Mutations in a nanobody designed against D-aminoacyl-tRNA deacylase

The target is D-aminoacyl-tRNA deacylase from Deuterostomia.

Target sequence, possibly a single domain: MTEKGSGPVARTVLQQCLQARLQVKPAEENSEAQFVQIDRGMVIYICFFKGATDDILPKMVSTLLNLRLCESDSGKMVSVLELPGSLLIVPQATLGGKAKGRAMQYHNNISKEDGLRLYRRLCFSV

Starting nanobody, numbered sequentially along the chain: QVQLVETGGGLVQPGGSLRLSCTASGFLVILIERTWYRQAPGKQRELVAVIELFEDEKNYTDSVRGRFTISRDNTKNMVYLQMNSLKPEDTAVYYCNVNKSNSWGQGTQVTVSS

Computed backbone of the complex, before any changes:
Amino acid sequence: MTEKGSGPVARTVLQQCLQARLQVKPAEENSEAQFVQIDRGMVIYICFFKGATDDILPKMVSTLLNLRLCESDSGKMVSVLELPGSLLIVPQATLGGKAKGRAMQYHNNISKEDGLRLYRRLCFSV
Amino acid sequence: QVQLVETGGGLVQPGGSLRLSCTASGFLVILIERTWYRQAPGKQRELVAVIELFEDEKNYTDSVRGRFTISRDNTKNMVYLQMNSLKPEDTAVYYCNVNKSNSWGQGTQVTVSS
């Protein structure tokens, strides 16, 4: 009856924060490193796998915005919308790694092009 | 919600220059795409310029290519539009946007007349 041809299509790690800062461009000759920053909210690391499509994004957005994973000033667990807080969503290919011997393998990761497209759509949908 | 504030508009003679600024604040997600739009009286809002964060790609509508330059300062969540060689047809309210959002500021008026 049930046929499973693949595993999960994405992996996320969620981390609440009082402040977070991400380098988006390294320092180069004649230019300084560039950063983006949020105050209170969540950092969400994400890796898309082969087979991921736009279809997963509505549920993902709904889950990320509504799960009560943030601790309010009163100690009550609330969603990032209820804090309210901001989101820093970080593409992180290393989340797709699987150990094999002493090496890491990333064969299940979606292509860089498709991953960026899905990442953009995710960020635009929040 | 993200809050957008446009500044830098004004009255200028044809051939003149203006520099517009856009500040983004409030609820923030990574601002991958920053855009400028404009809306002349009685017309629909139209795209003017876009800049992308990761690929450093800039694109412009044909009527402004070579005259307008979009740039950004990510540490201040600012985007700019340098407008040179201004023409009467550039007269409009200019708006910025982020990530194709539904959030809009009040815009900044640019008027080019002799």

All structures and changes in binding described here are computed predictions, not experimental observations.

Round 1 tests F27→A in the binder's CDR1, removing a ring that lies against target G85, S86, L87 and V126. Predicted binding is reduced, and the model cannot place the variant reliably. Alanine probably leaves this partly hydrophobic patch uncovered. As with any variant that ranks lower, the mutation is discarded.

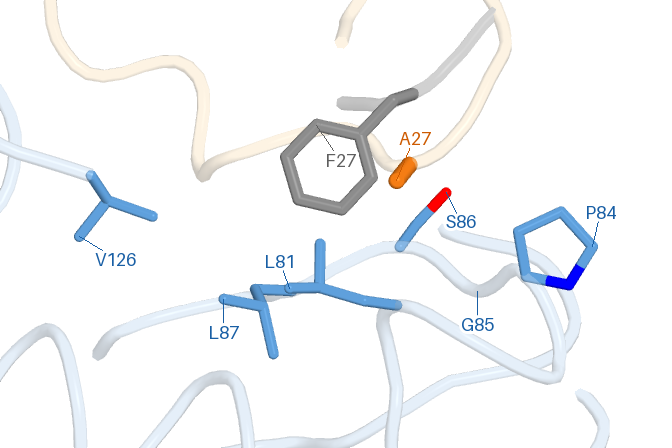
F27→A near target L81, S86, L87 and V126, with the old side chain gray, the new one orange and target residues blue. Here and below, any dashes link polar atoms that lie close in one sampled model; a bond that most other predictions lack is treated as absent in the text.

Round 2 combines V29→T, I32→E and E33→V. On the target, V29 touches C123, I32 touches Y119, R120, C123 and F124, and E33 contacts F124 and forms a salt bridge with R120. The variant ranks lower, and its contacts are uncertain. Added polarity against this helix or the missing salt bridge could be responsible.

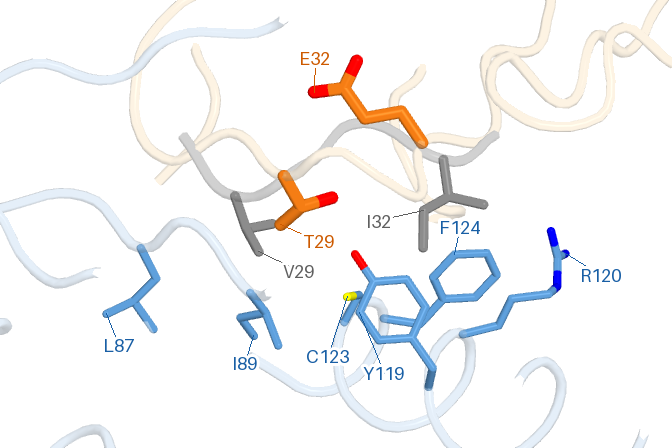
V29→T and I32→E, overlaid on the earlier pose, near target Y119, R120, C123 and F124.

Round 3 makes F27→L, I32→N and L53→A, altering contacts with the target's L87 patch, R120 helix and V24, respectively. This design is expected to be a weaker binder. No dependable pose emerges, but all three mutations plausibly give up hydrophobic packing.

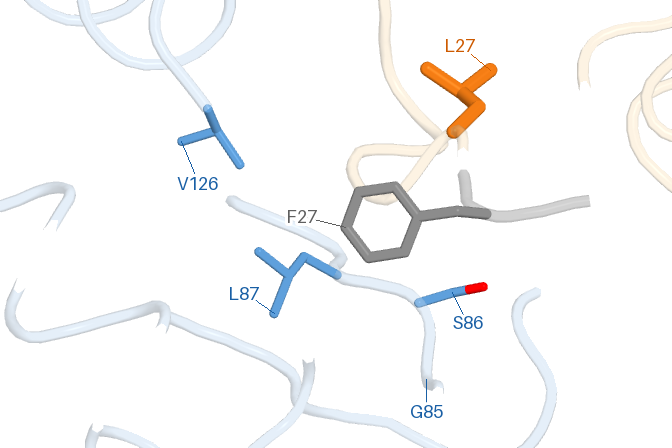
F27→L near target G85, S86, L87 and V126.

Round 4 pairs L28→P with I30→R. The L28 backbone forms hydrogen bonds with target S86 and L87, while I30 rests on target V36 and C123. Predicted binding is greatly reduced, leaving the geometry unresolved. Proline lacks an amide hydrogen and may disrupt backbone pairing, and arginine may fit poorly among nonpolar neighbours.

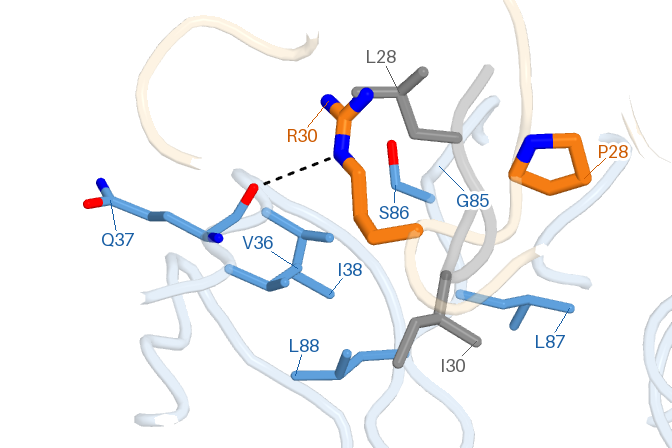
L28→P and I30→R near target V36, S86, L87 and L88.

Round 5 introduces E52→R in CDR2, replacing a glutamate that forms a salt bridge with target R120. The variant is far inferior by the score. Although its pose is uncertain, the likely cause is that attraction to R120 becomes repulsion.

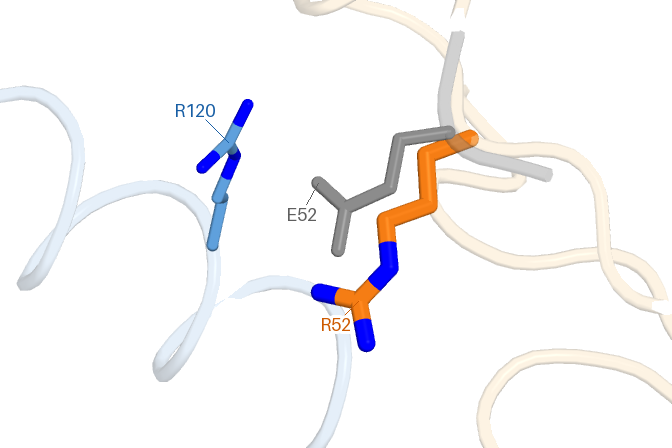
E52→R beside target R120.

Round 6 tries G26→R, V29→G and L53→D. The glycine only grazes target S86, while the other two residues contact target C123 and V24. By the model, the variant is less likely to bind and has no settled position. Lost nonpolar contacts and a more flexible CDR1 may both contribute.

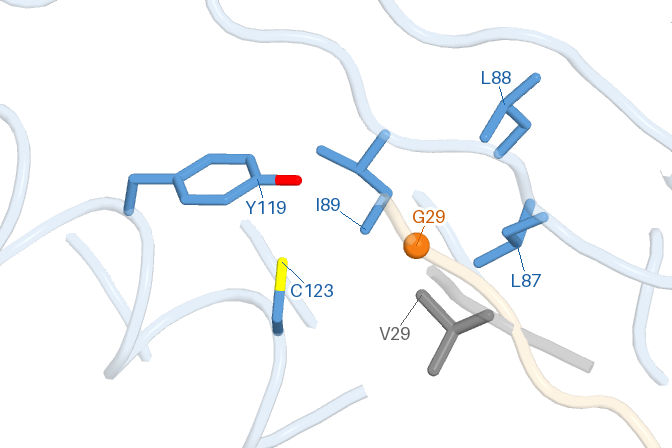
V29→G near target L87, I89, Y119 and C123.

Round 7 applies E33→W, L53→Y and E55→S. The original residues respectively engage target R120 and F124, rest on target V24, and brush target L116. The design ranks much lower, with no trustworthy contacts. Removing two acids near target R120 while adding two bulky rings may harm both charge balance and fit.

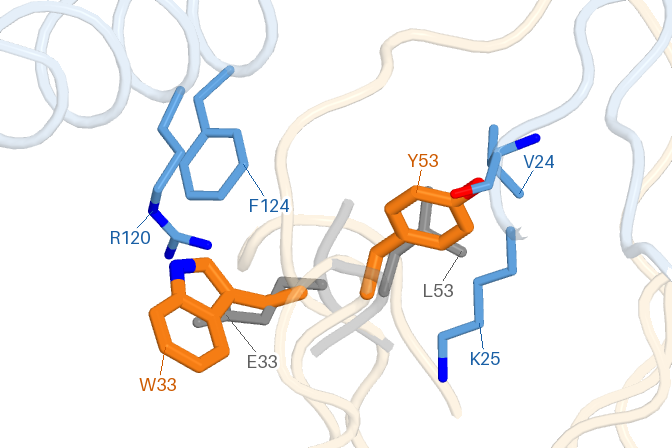
E33→W and L53→Y, overlaid on the earlier pose, near target V24, K25, R120 and F124.

Round 8 brings together L28→M, V29→I and D56→Q. The old residues supply backbone bonds to target S86 and L87, packing against target C123, and a salt bridge to target K25. Predicted binding falls, and the new arrangement is unclear. Glutamine cannot keep the salt bridge, though the two conservative mutations might also matter.

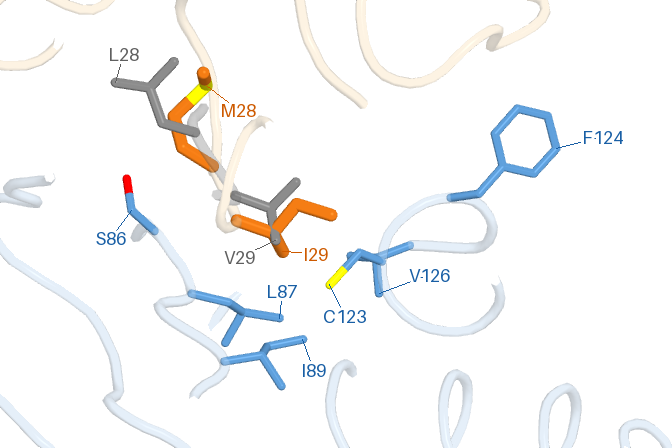
L28→M and V29→I near target S86, L87, C123 and V126.

Round 9 tests F27→T, V29→N and, in CDR3, N99→I, at positions touching the target's L87 patch, C123 and F124, respectively. A much weaker binder is expected. The model offers no firm pose, but making two hydrophobic CDR1 contacts polar is a plausible cause.

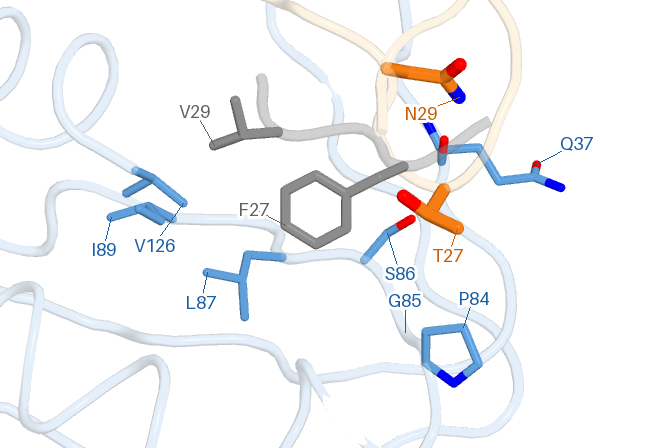
F27→T and V29→N, overlaid on the earlier pose, near target S86, L87, I89 and V126.

Round 10 combines F27→I and L53→Y, removing a ring from the target's L87 patch and adding one where leucine meets target V24. The result is inferior by the score and cannot be placed with confidence. Shape may matter at these sites as well as hydrophobicity.

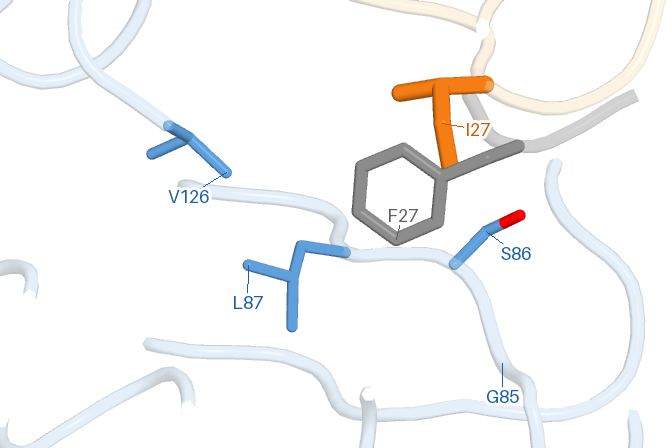
F27→I, overlaid on the earlier pose, near target G85, S86, L87 and V126.

Round 11 pairs I30→R with K58→T. I30 lies against target V36 and C123, whereas K58 has no persistent target contact. The variant ranks far lower, with its contacts undetermined. Arginine, shared with round 4, is the likelier cause, although neither round isolates it.

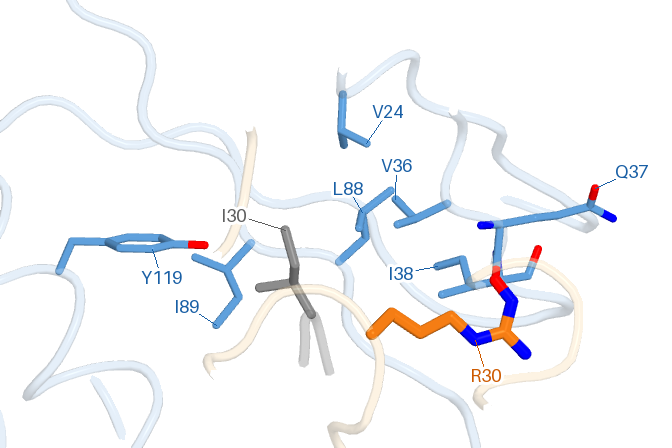
I30→R near target V24, V36, L88, I89 and Y119.

Round 12 makes G26→F alone, at a glycine in marginal contact with target S86. Predicted binding is reduced, and no clear pose results. The loop may need glycine's backbone freedom or lack room for a ring.

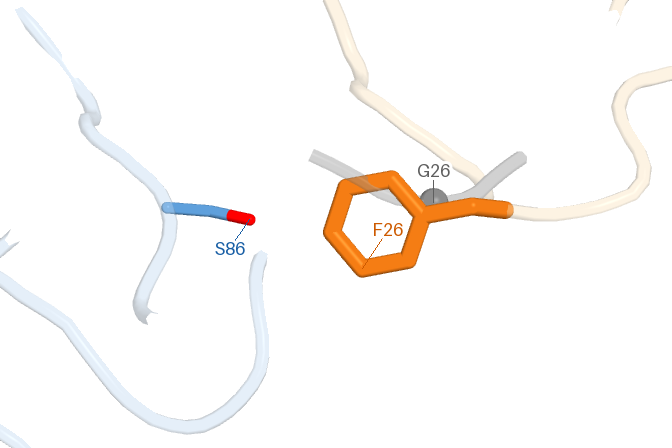
G26→F, overlaid on the earlier pose, beside target S86.

Round 13 tries F27→L, E55→D and D56→V. F27 covers the target's L87 patch, E55 skims target L116, and D56 pairs with target K25. The model rates this variant less likely to bind and leaves its placement in doubt. Loss of the ring, the salt bridge or both could explain this.

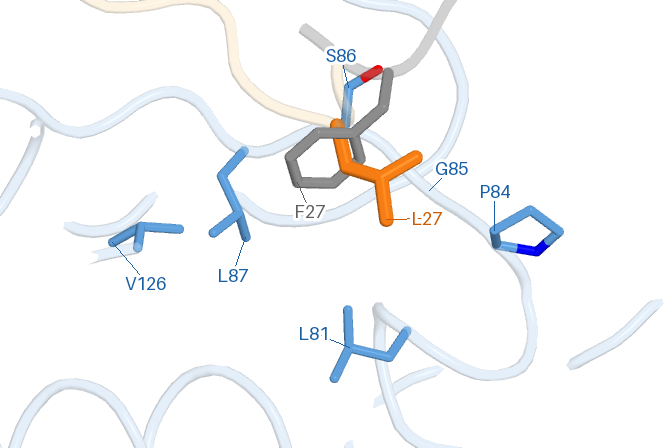
F27→L near target L81, S86, L87 and V126.

Round 14 introduces L28→T and E33→Y. L28 bonds through its backbone to target S86 and L87, and E33 meets target R120 and F124. By the score, the design is markedly inferior, and its interface is unresolved. Branched threonine might disturb the backbone pairing, while tyrosine removes a charge that complements R120.

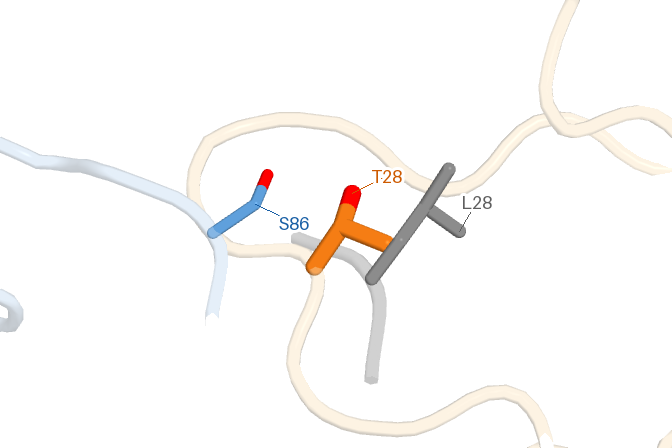
L28→T beside target S86.

Round 15 tests I30→K by itself, replacing the side chain that touches target V36 and C123. Predicted binding drops sharply. There is no reliable pose, but together with both arginine variants, this suggests that a long, positive side chain is poorly accommodated here.

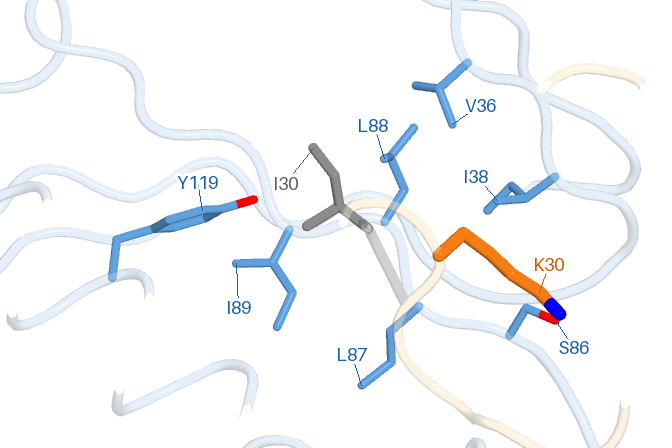
I30→K near target V36, L87, L88, I89 and Y119.

Round 16 applies F27→W and N99→F, enlarging residues that sit on the target's L87 patch and F124. The variant ranks much lower and lacks a well-defined pose, possibly because of crowding at either site. The starting nanobody remains the best design so far.

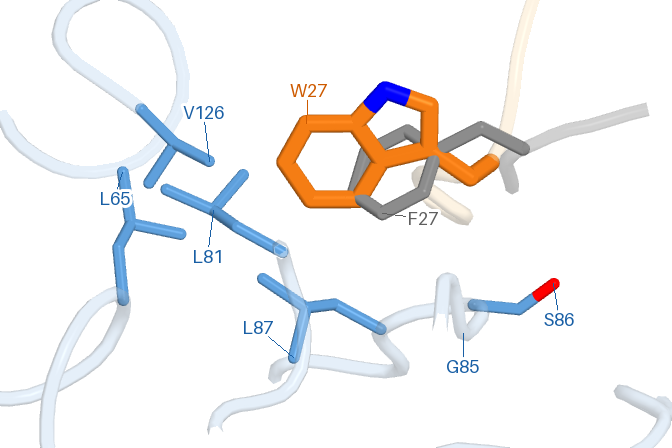
F27→W near target L65, L81, L87 and V126.

Round 17 makes R34→Y at a CDR1 position with no stable target contact. Predicted binding is improved, and this becomes the best design so far. The tyrosine makes no stable contact either, and binder F27 loses touch with target V126, so the contacts do not explain the gain.

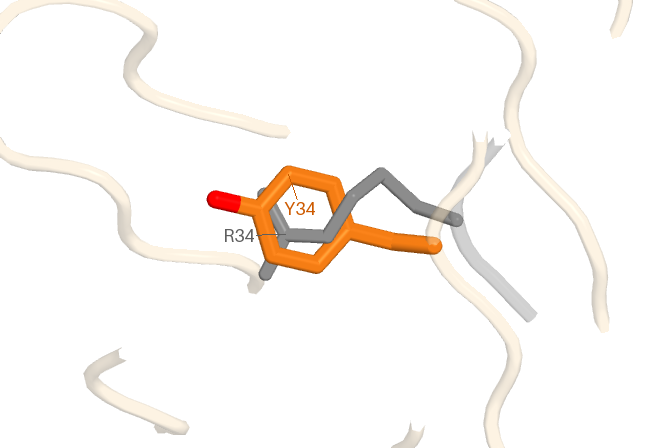
R34→Y, with no target residue close enough to be drawn.

Round 18 adds I30→T, L31→M and F54→L to the Y34 design. I30 touches target V36 and C123, L31 has no lasting contact, and F54 lies on target V24 and Y119. The variant is expected to be a stronger binder, and all three mutations are kept.

T30 retains both contacts, adds packing against target L88, and forms hydrogen bonds with the backbone of target L87 and I89. M31 only brushes target V36, and L54 keeps target Y119 but loses V24. Elsewhere in the binder, F27 regains target V126 and framework R72 gains hydrogen bonds to target Q34 and F35, while I32 loses target C123 and N74 loses its bond to target Q34. Compact threonine may suit this strand by combining packing with hydrogen bonding, but its effect cannot be separated from the other two mutations.

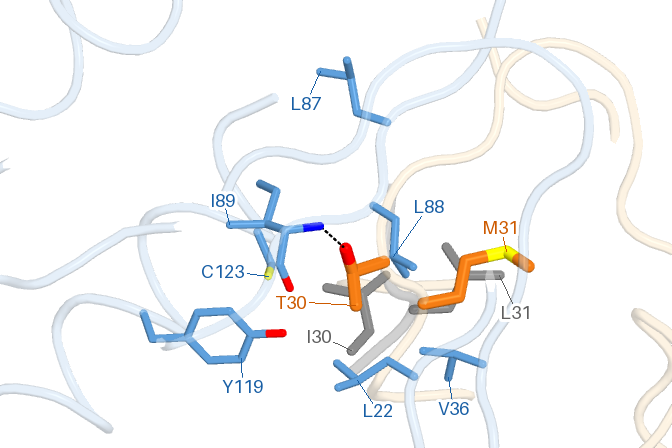
I30→T and L31→M near target V36, L87, L88, I89 and C123.

Round 19 adds E52→D and K58→T to that design. E52 forms a salt bridge with target R120, and K58 makes no consistent contact. The variant is superior by the score, and both mutations are retained. D52 keeps the bridge, and T58 has no regular partner. Target R120 now pairs with binder E55 in place of E33 and is no longer close to the positive binder K100. A better arrangement of charges may account for the gain, though neither mutation is tested alone.

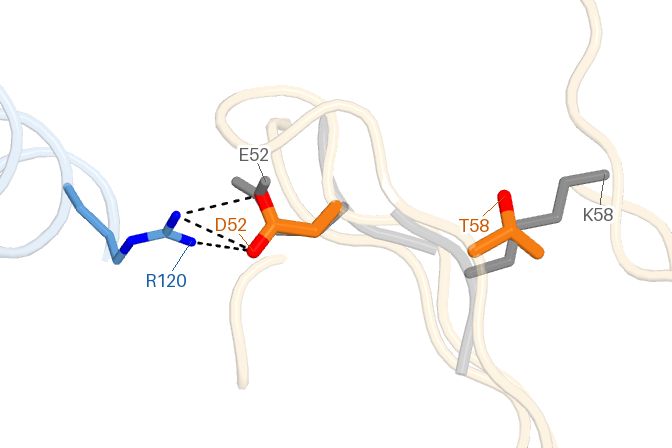
E52→D and K58→T, shown with target R120.

The best design overall comes from round 19 and carries I30→T, L31→M, R34→Y, E52→D, F54→L and K58→T. It ranks far higher than the start, and its interface is predicted with moderate confidence.

Final sequence: QVQLVETGGGLVQPGGSLRLSCTASGFLVTMIEYTWYRQAPGKQRELVAVIDLLEDETNYTDSVRGRFTISRDNTKNMVYLQMNSLKPEDTAVYYCNVNKSNSWGQGTQVTVSS

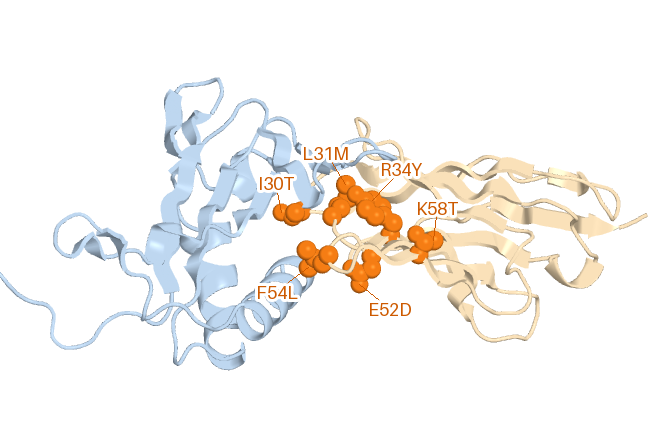
The final complex, with the target pale blue, the binder pale orange and side chains that differ from the start as orange spheres.

The predictions favor a binder whose CDR1 runs along target residues S86 to I89, with backbone hydrogen bonds from G26, L28 and T30. Position 27 is best served by phenylalanine, which covers target L65, V80, L81, L87 and V126. Every variant replacing it ranks lower, although only alanine is tested alone. Position 30 suits a compact side chain such as threonine or isoleucine. Nonpolar binder residues V29, I32, L53 and L54 cover target V24 and the helix face from Y119 to F124, while binder E33, N99 and K100 also meet F124.

The model also favors acids opposite the target's basic residues, with D52 and E55 at R120 and D56 at K25. Framework R72, N74 and T75 add hydrogen bonds along target A33 to Q37, and tyrosine is preferred to arginine at binder position 34 for reasons that remain unclear. The clearest things to avoid are long positive side chains at binder positions 30 and 52, a bulky residue at 26 and loss of the ring at 27. Combined mutations also argue, less directly, against proline at 28, polar residues at 29 and 32, and removing the acid at 33 or 56.